The starting design was a 73-residue minibinder that laid two helices against a DUF86 domain-containing protein.

Target sequence: MSWTISELRAELAQGDELMTTAISGGVEAFIANQADQDVVAWRLYRIAEGTCQLASEARGQYPTVAWPELRKLRNRLAHHFRTINPVFIFVYSAMDVPKMRHALRETTAP

Starting binder sequence: MSKEDKLLKLSKEAIALLNKLQDLKQQLKKIAEKGDGPDSEKAYKKIQKQYKEAKDELEDIMKKYLELDDDDE

A model of the two together, with the target as the first chain:
Amino acid sequence: MSWTISELRAELAQGDELMTTAISGGVEAFIANQADQDVVAWRLYRIAEGTCQLASEARGQYPTVAWPELRKLRNRLAHHFRTINPVFIFVYSAMDVPKMRHALRETTAP
Amino acid sequence: MSKEDKLLKLSKEAIALLNKLQDLKQQLKKIAEKGDGPDSEKAYKKIQKQYKEAKDELEDIMKKYLELDDDDE
Repeated sequence: MSWTISELRAELAQGDELMTTAISGGVEAFIANQADQDVVAWRLYRIAEGTCQLASEARGQYPTVAWPELRKLRNRLAHHFRTINPVFIFVYSAMDVPKMRHALRETTAP
Repeated sequence: MSKEDKLLKLSKEAIALLNKLQDLKQQLKKIAEKGDGPDSEKAYKKIQKQYKEAKDELEDIMKKYLELDDDDE
């Protein structure tokens, strides 16, 4: 079943405070805290899955979003969660999620 | 160099860049709290540029990490 951009925005909004809190102590505290890592990994999976469930027309409206990298992230989280490097999910939550959230608020003129 | 060694190196580089970003963010906060003037504005813009450059480096590290991920598992 296809997702809409509105559903993806809702997913980002629901996870925002949880991920922000989980990374708030910095990367070294995050590496030491499995519960925070689980929160971030799960929320990133939900976001990445949502980007994979969008119709291609919807993705085309937001060309600055790194759709292929999000598919790779989704596959990594779905199939390789035991080997996920916590540093990289920290960076994704801290840098890439806010960038995607911003990009989804702005419409590229047709 | 093994895939595990390459991933470890990227992780260490990412941690270093994250610490640099935090330091630059604190410098920006400090400049903003001390007030305004031509020298403060110039210093602020210089630190913003360094912040942007560090963010771009971190994005490159993330791309390298994802490229090293093996699809055969």

All structures and binding outcomes described here were computed, and none was measured. On the binder's first helix, S11 hydrogen-bonded to target N85, while I15 and L18 covered target V27, V87, F90 and V91. On the second, K55, L58, I61, M62 and Y65 lined the hydrophobic surface around target F88, V91 and M95. At the edges, binder E59 and D69 formed salt bridges with target K99 and R76, respectively. Each variant carried substitutions in the incumbent, the best binder up to that point, and was compared with it.

For M to E at position 62, the predicted result was improved binding. The methionine had touched target F88, V91 and Y92, whereas the glutamate kept only V91 and lay near the like-charged target D96. These local contacts did not explain the gain, although new ones elsewhere, including binder A14 against target F88, may have contributed. E62 was carried forward.

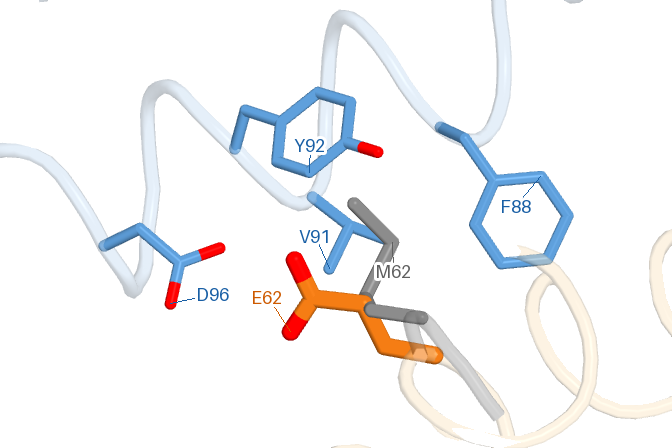
M to E at position 62, with the old side chain in gray, the new one in orange and target F88, V91, Y92 and D96 in blue. Dashes in these pictures mark polar contacts in a single prediction; the text follows the consensus of the predictions, so the two can differ.

With I to L at position 15 and E to D at position 59 present, the binder's modelled hold loosened greatly. L15 retained target V27 but lost V87, and the shorter D59 gave up target M95 and the K99 salt bridge while sitting near D96. Either loss could have been responsible, and neither substitution was kept.

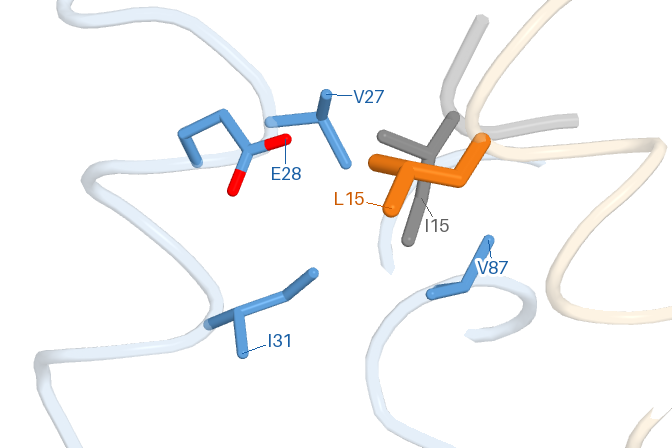
I to L at position 15, beside target V27, E28, I31 and V87.

When L to Y at position 66 was introduced, predicted affinity rose. Near the end of the second helix, the leucine had only grazed target E69 and R76. The tyrosine rested against R76, plausibly because an aromatic ring suits arginine's flat, charged group, and binder D70 gained a salt bridge to the same residue. This variant became the incumbent.

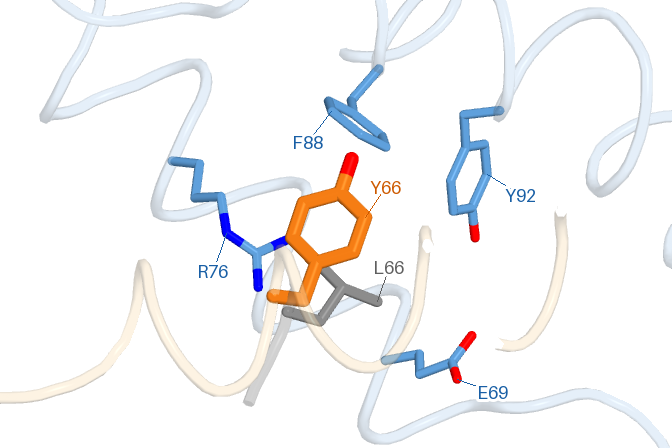
L to Y at position 66, beside target E69, R76, F88 and Y92.

A variant combining Q to N at position 22, L to F at position 58, Y to M at position 65 and Y to L at position 66 was predicted to bind far less strongly than the incumbent. Binder L58, Y65 and Y66 had together engaged target V91, M95, N85, F88 and R76, while Q22 had skimmed target G26. The variant could not be placed reliably on the target, so no new contacts could be interpreted. It was discarded.

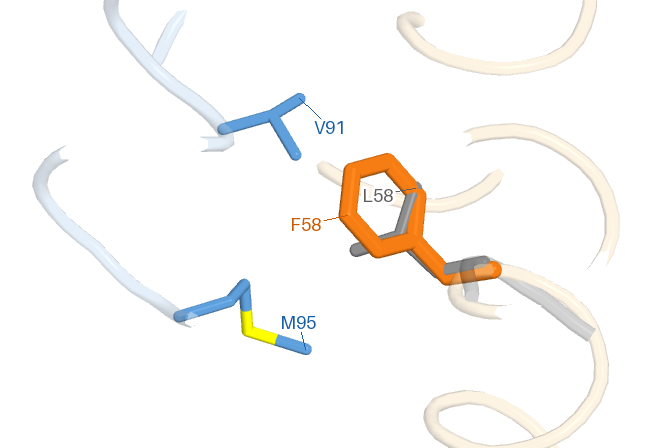
L to F at position 58, with target V91 and M95.

Computed affinity for K to M at position 55 with E to R at position 59 stayed about level. M55 made only light contact around target M95, where the lysine had packed, and position 59 exchanged its salt bridge to target K99 for one to D96. The binder shifted, with gains and losses that apparently cancelled, and the incumbent stood.

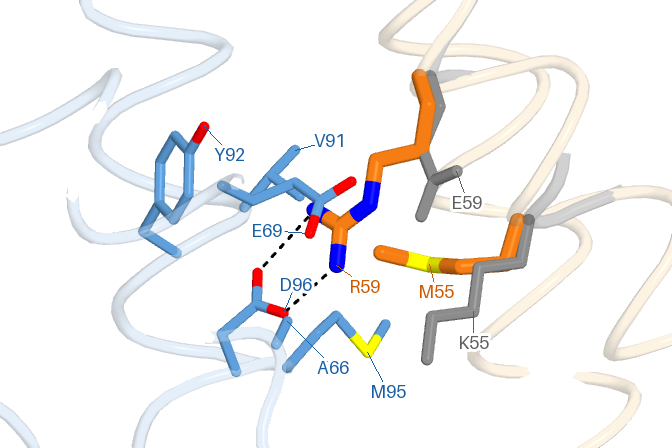
E to R at position 59 and K to M at position 55 near target E69, V91, M95 and D96, with the old binder laid onto the new pose.

Together, I to K at position 15 and I to V at position 61 weakened predicted binding. K15 left the hydrophobic cluster of target V27, I31 and V87 to pair with E28, while V61 still reached target F88. The binder moved and lost contacts with target M95 and K99, suggesting that the new salt bridge was insufficient compensation. Both substitutions were dropped.

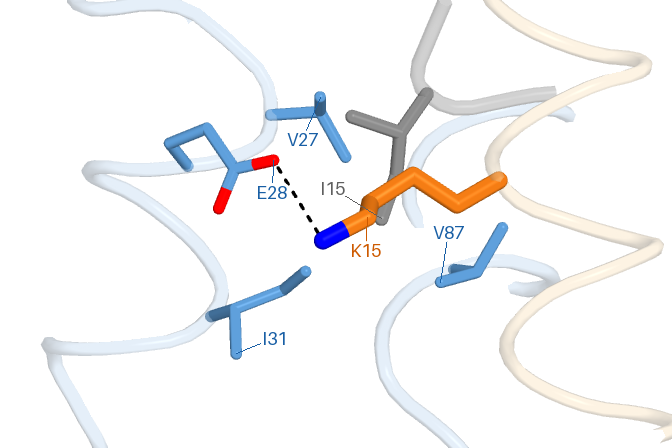
I to K at position 15, beside target V27, E28, I31 and V87.

For I to D at position 61 with E to I at position 62, the prediction was much poorer binding. I62 touched target F88 and V91, as the glutamate did in the incumbent, but D61 lost F88 and found no stable partner. A carboxylate probably suited that aromatic surface poorly, although the two effects were not separated. The incumbent was retained.

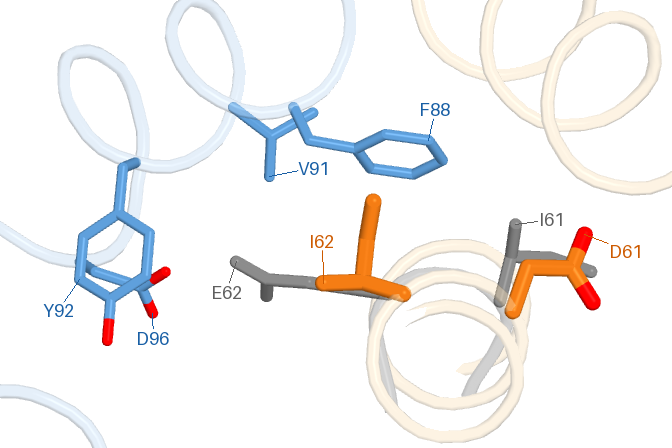
E to I at position 62 and I to D at position 61, beside target F88, V91, Y92 and D96.

With I to S at position 15 and I to L at position 61 in place, the expected hold slackened sharply. The small, polar serine scarcely reached target I31 and V87, and the leucine only brushed target F88. Both isoleucines had packed against these residues, and losing that fit may have caused the accompanying shift in pose. The variant was set aside.

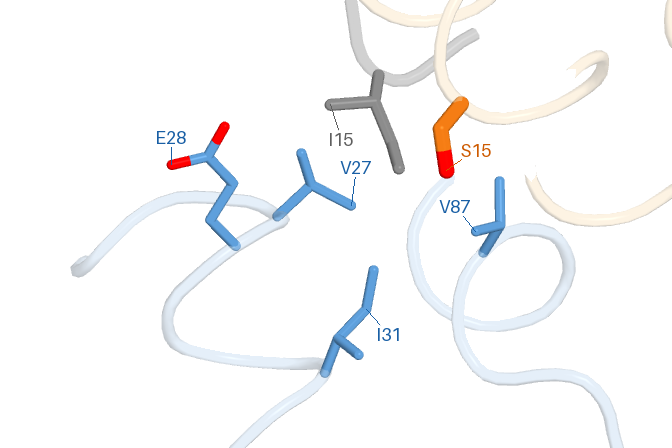
I to S at position 15, beside target V27, E28, I31 and V87.

When N to E at position 19 was put into the first helix, predicted affinity fell steeply. The asparagine had lightly touched target V27 and E28, whereas the glutamate made no lasting contact. The binder shifted, losing packing at target V27 and M95. Repulsion from target E28 was a plausible cause, and N19 was kept.

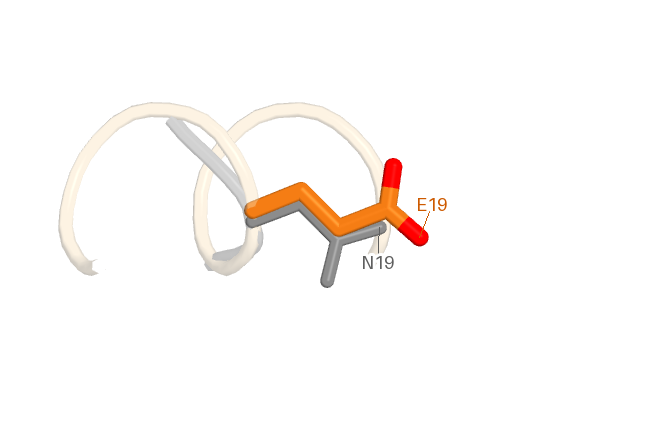
N to E at position 19, with the old binder laid onto the new pose and no target residue close enough to draw.

The variant with S to T at position 11 was modelled to bind about as strongly as the incumbent. Threonine preserved the hydrogen bond to target N85 and added contact with V87, but binder I15 lost target V27. The incumbent was unchanged.

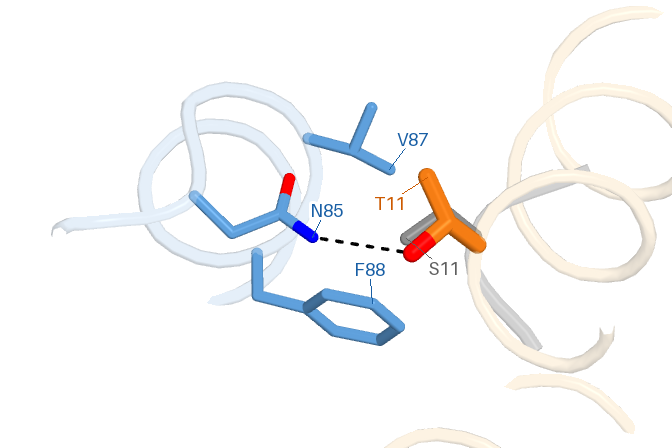
S to T at position 11, beside target N85, V87 and F88.

Expected affinity for Y to H at position 66 remained roughly level with the incumbent's. Histidine lay against target R76 as tyrosine had, suggesting that either flat ring could serve, and binder Y65 gained a hydrogen bond to target N85. Y66 stayed in place.

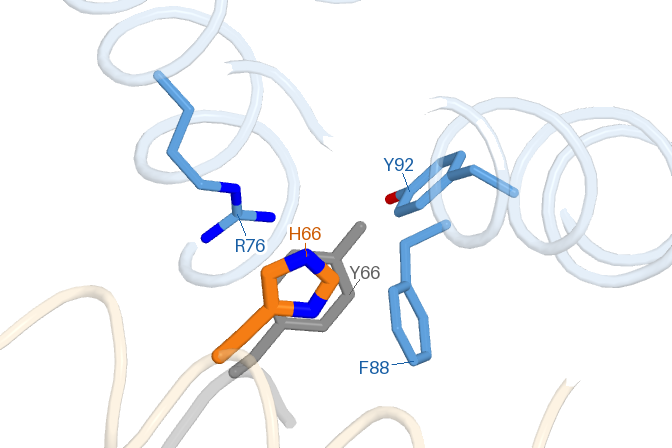
Y to H at position 66, beside target R76, F88 and Y92.

In combination, S to T at position 11, L to A at position 18, K to M at position 55 and L to T at position 58 strengthened predicted binding. T11 kept the bond to target N85. The smaller A18 retained target V27 and F90 but lost V91, T58 retained target V91 but lost M95, and M55 spanned both V91 and M95. Binder A14, L21 and Q22 gained contacts with target V87, M95 and F90, respectively, although some others lapsed, including the salt bridge to target K99. Smaller side chains may have let the helices settle closer, but no single substitution could be credited. All four were carried forward.

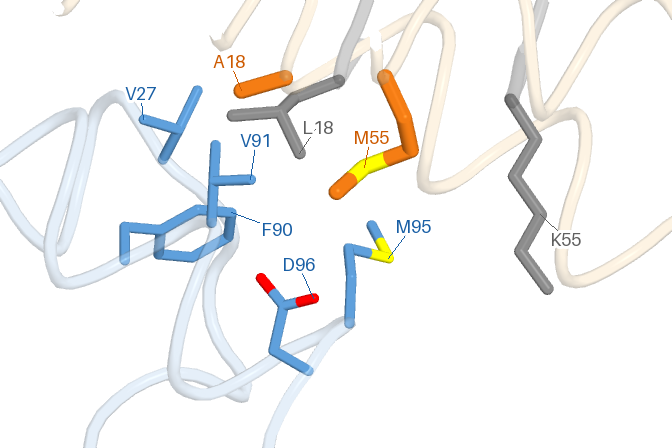
L to A at position 18 and K to M at position 55, beside target V27, F90, V91, M95 and D96.

For D to E at position 70, the computed result was essentially unaffected binding. Both acids formed the salt bridge with target R76, so the extra length seemed to add little. D70 was retained.

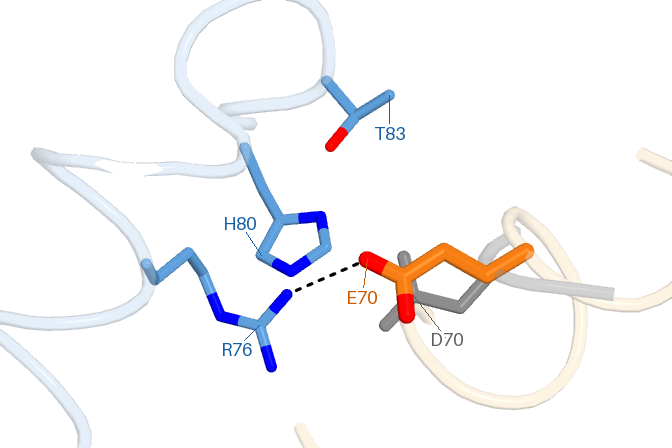
D to E at position 70, beside target R76, H80 and T83.

With E to L at position 62 present, the predicted hold became much looser. Leucine touched target F88 just as glutamate had, but binder M55 lost target V91, binder I61 lost target F88, and binder Y66 lost a hydrogen bond to the backbone of target N85. The cost may therefore have arisen through neighbouring residues. The substitution was rejected.

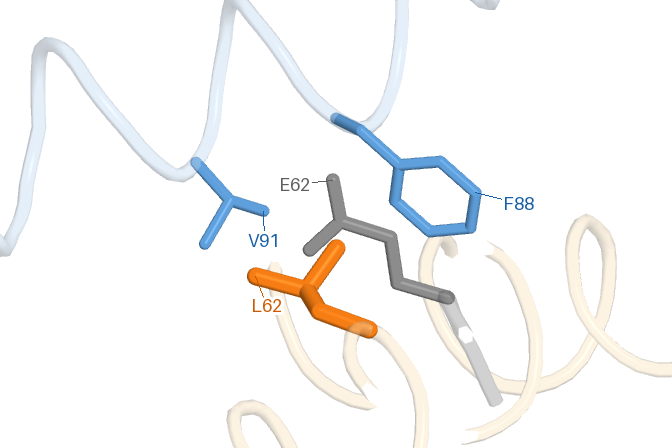
E to L at position 62, beside target F88 and V91.

When E to R at position 62 was introduced, modelled affinity dropped greatly. Arginine kept the contact with target F88 and added a salt bridge to target E69, so the contacts did not account for the decline. E62 was again retained.

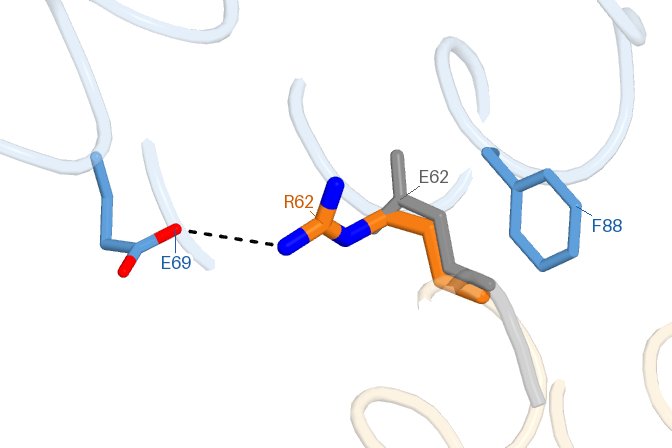
E to R at position 62, beside target E69 and F88.

The variant pairing M to F at position 55 with E to N at position 62 was predicted to bind far more weakly than the incumbent. F55 kept target M95 but lost V91, while N62 still met target F88. Either the reduced packing or the missing charge could have mattered, and neither substitution was adopted.

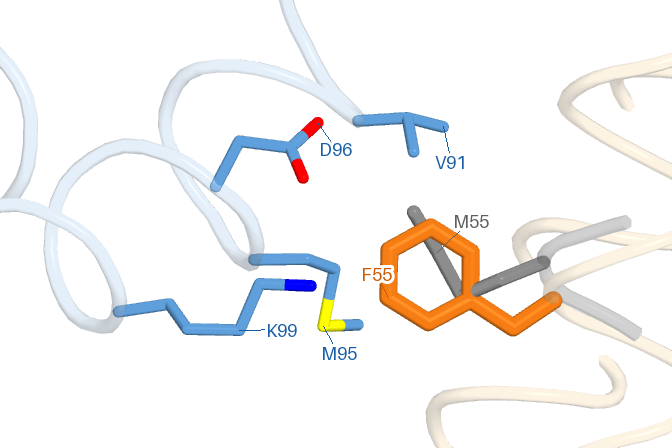
M to F at position 55, beside target V91, M95, D96 and K99.

Predicted affinity for Q to T at position 22 with D to S at position 69 rose above the incumbent's. T22 only grazed target F90 and M95, against which the glutamine had packed, and S69 touched target T83 as lightly as the aspartate had. The contacts offered no clear reason for the gain. Both substitutions were kept.

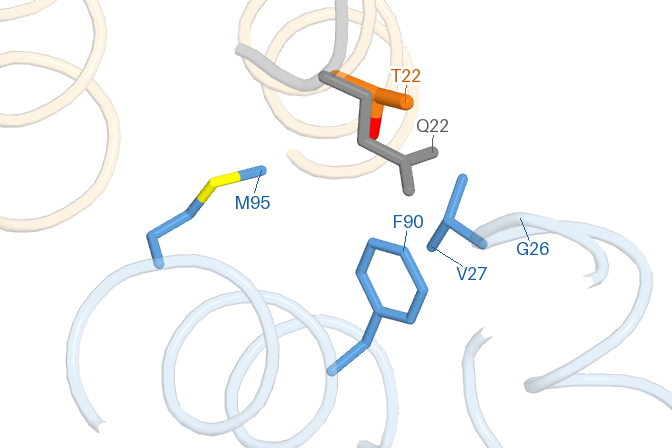
Q to T at position 22, beside target G26, V27, F90 and M95.

This last variant was the best overall and was predicted to bind far better than the starting design. It differed from the start at T11, A18, T22, M55, T58, E62, Y66 and S69.

Final binder sequence: MSKEDKLLKLTKEAIALANKLTDLKQQLKKIAEKGDGPDSEKAYKKIQKQYKEAMDETEDIEKKYYELSDDDE

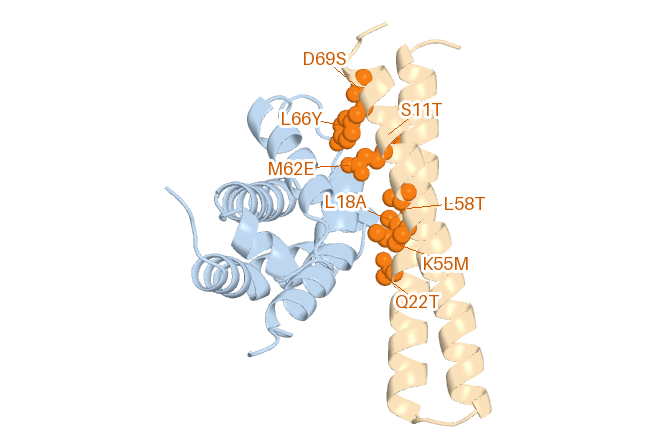
The final complex, with the target in pale blue, the binder in pale orange and the side chains that differ from the start as orange spheres.

Overall, the predictions favored a binder that covered the target's hydrophobic face with closely fitting, largely nonpolar side chains. In the confidently modelled final interface, binder A14, I15 and A18 covered target V27, I31, V87, F88 and F90. Binder I61 and Y65 met target F88, and binder L21, Y51, M55 and T58 gathered around target V91 and M95. Polar contacts bordered this core, including a hydrogen bond from binder K25 to the backbone of target A94. Serine or threonine at position 11 served target N85, while target R76 was suited by a ring at position 66 and either acid at position 70. Glutamate was preferred at position 62 over the hydrophobic and basic residues compared with it singly, for reasons the contacts left unclear. The predictions disfavored an acid at position 19, near target E28, and every variant that replaced binder I15 or I61, although those replacements were always tested alongside another substitution.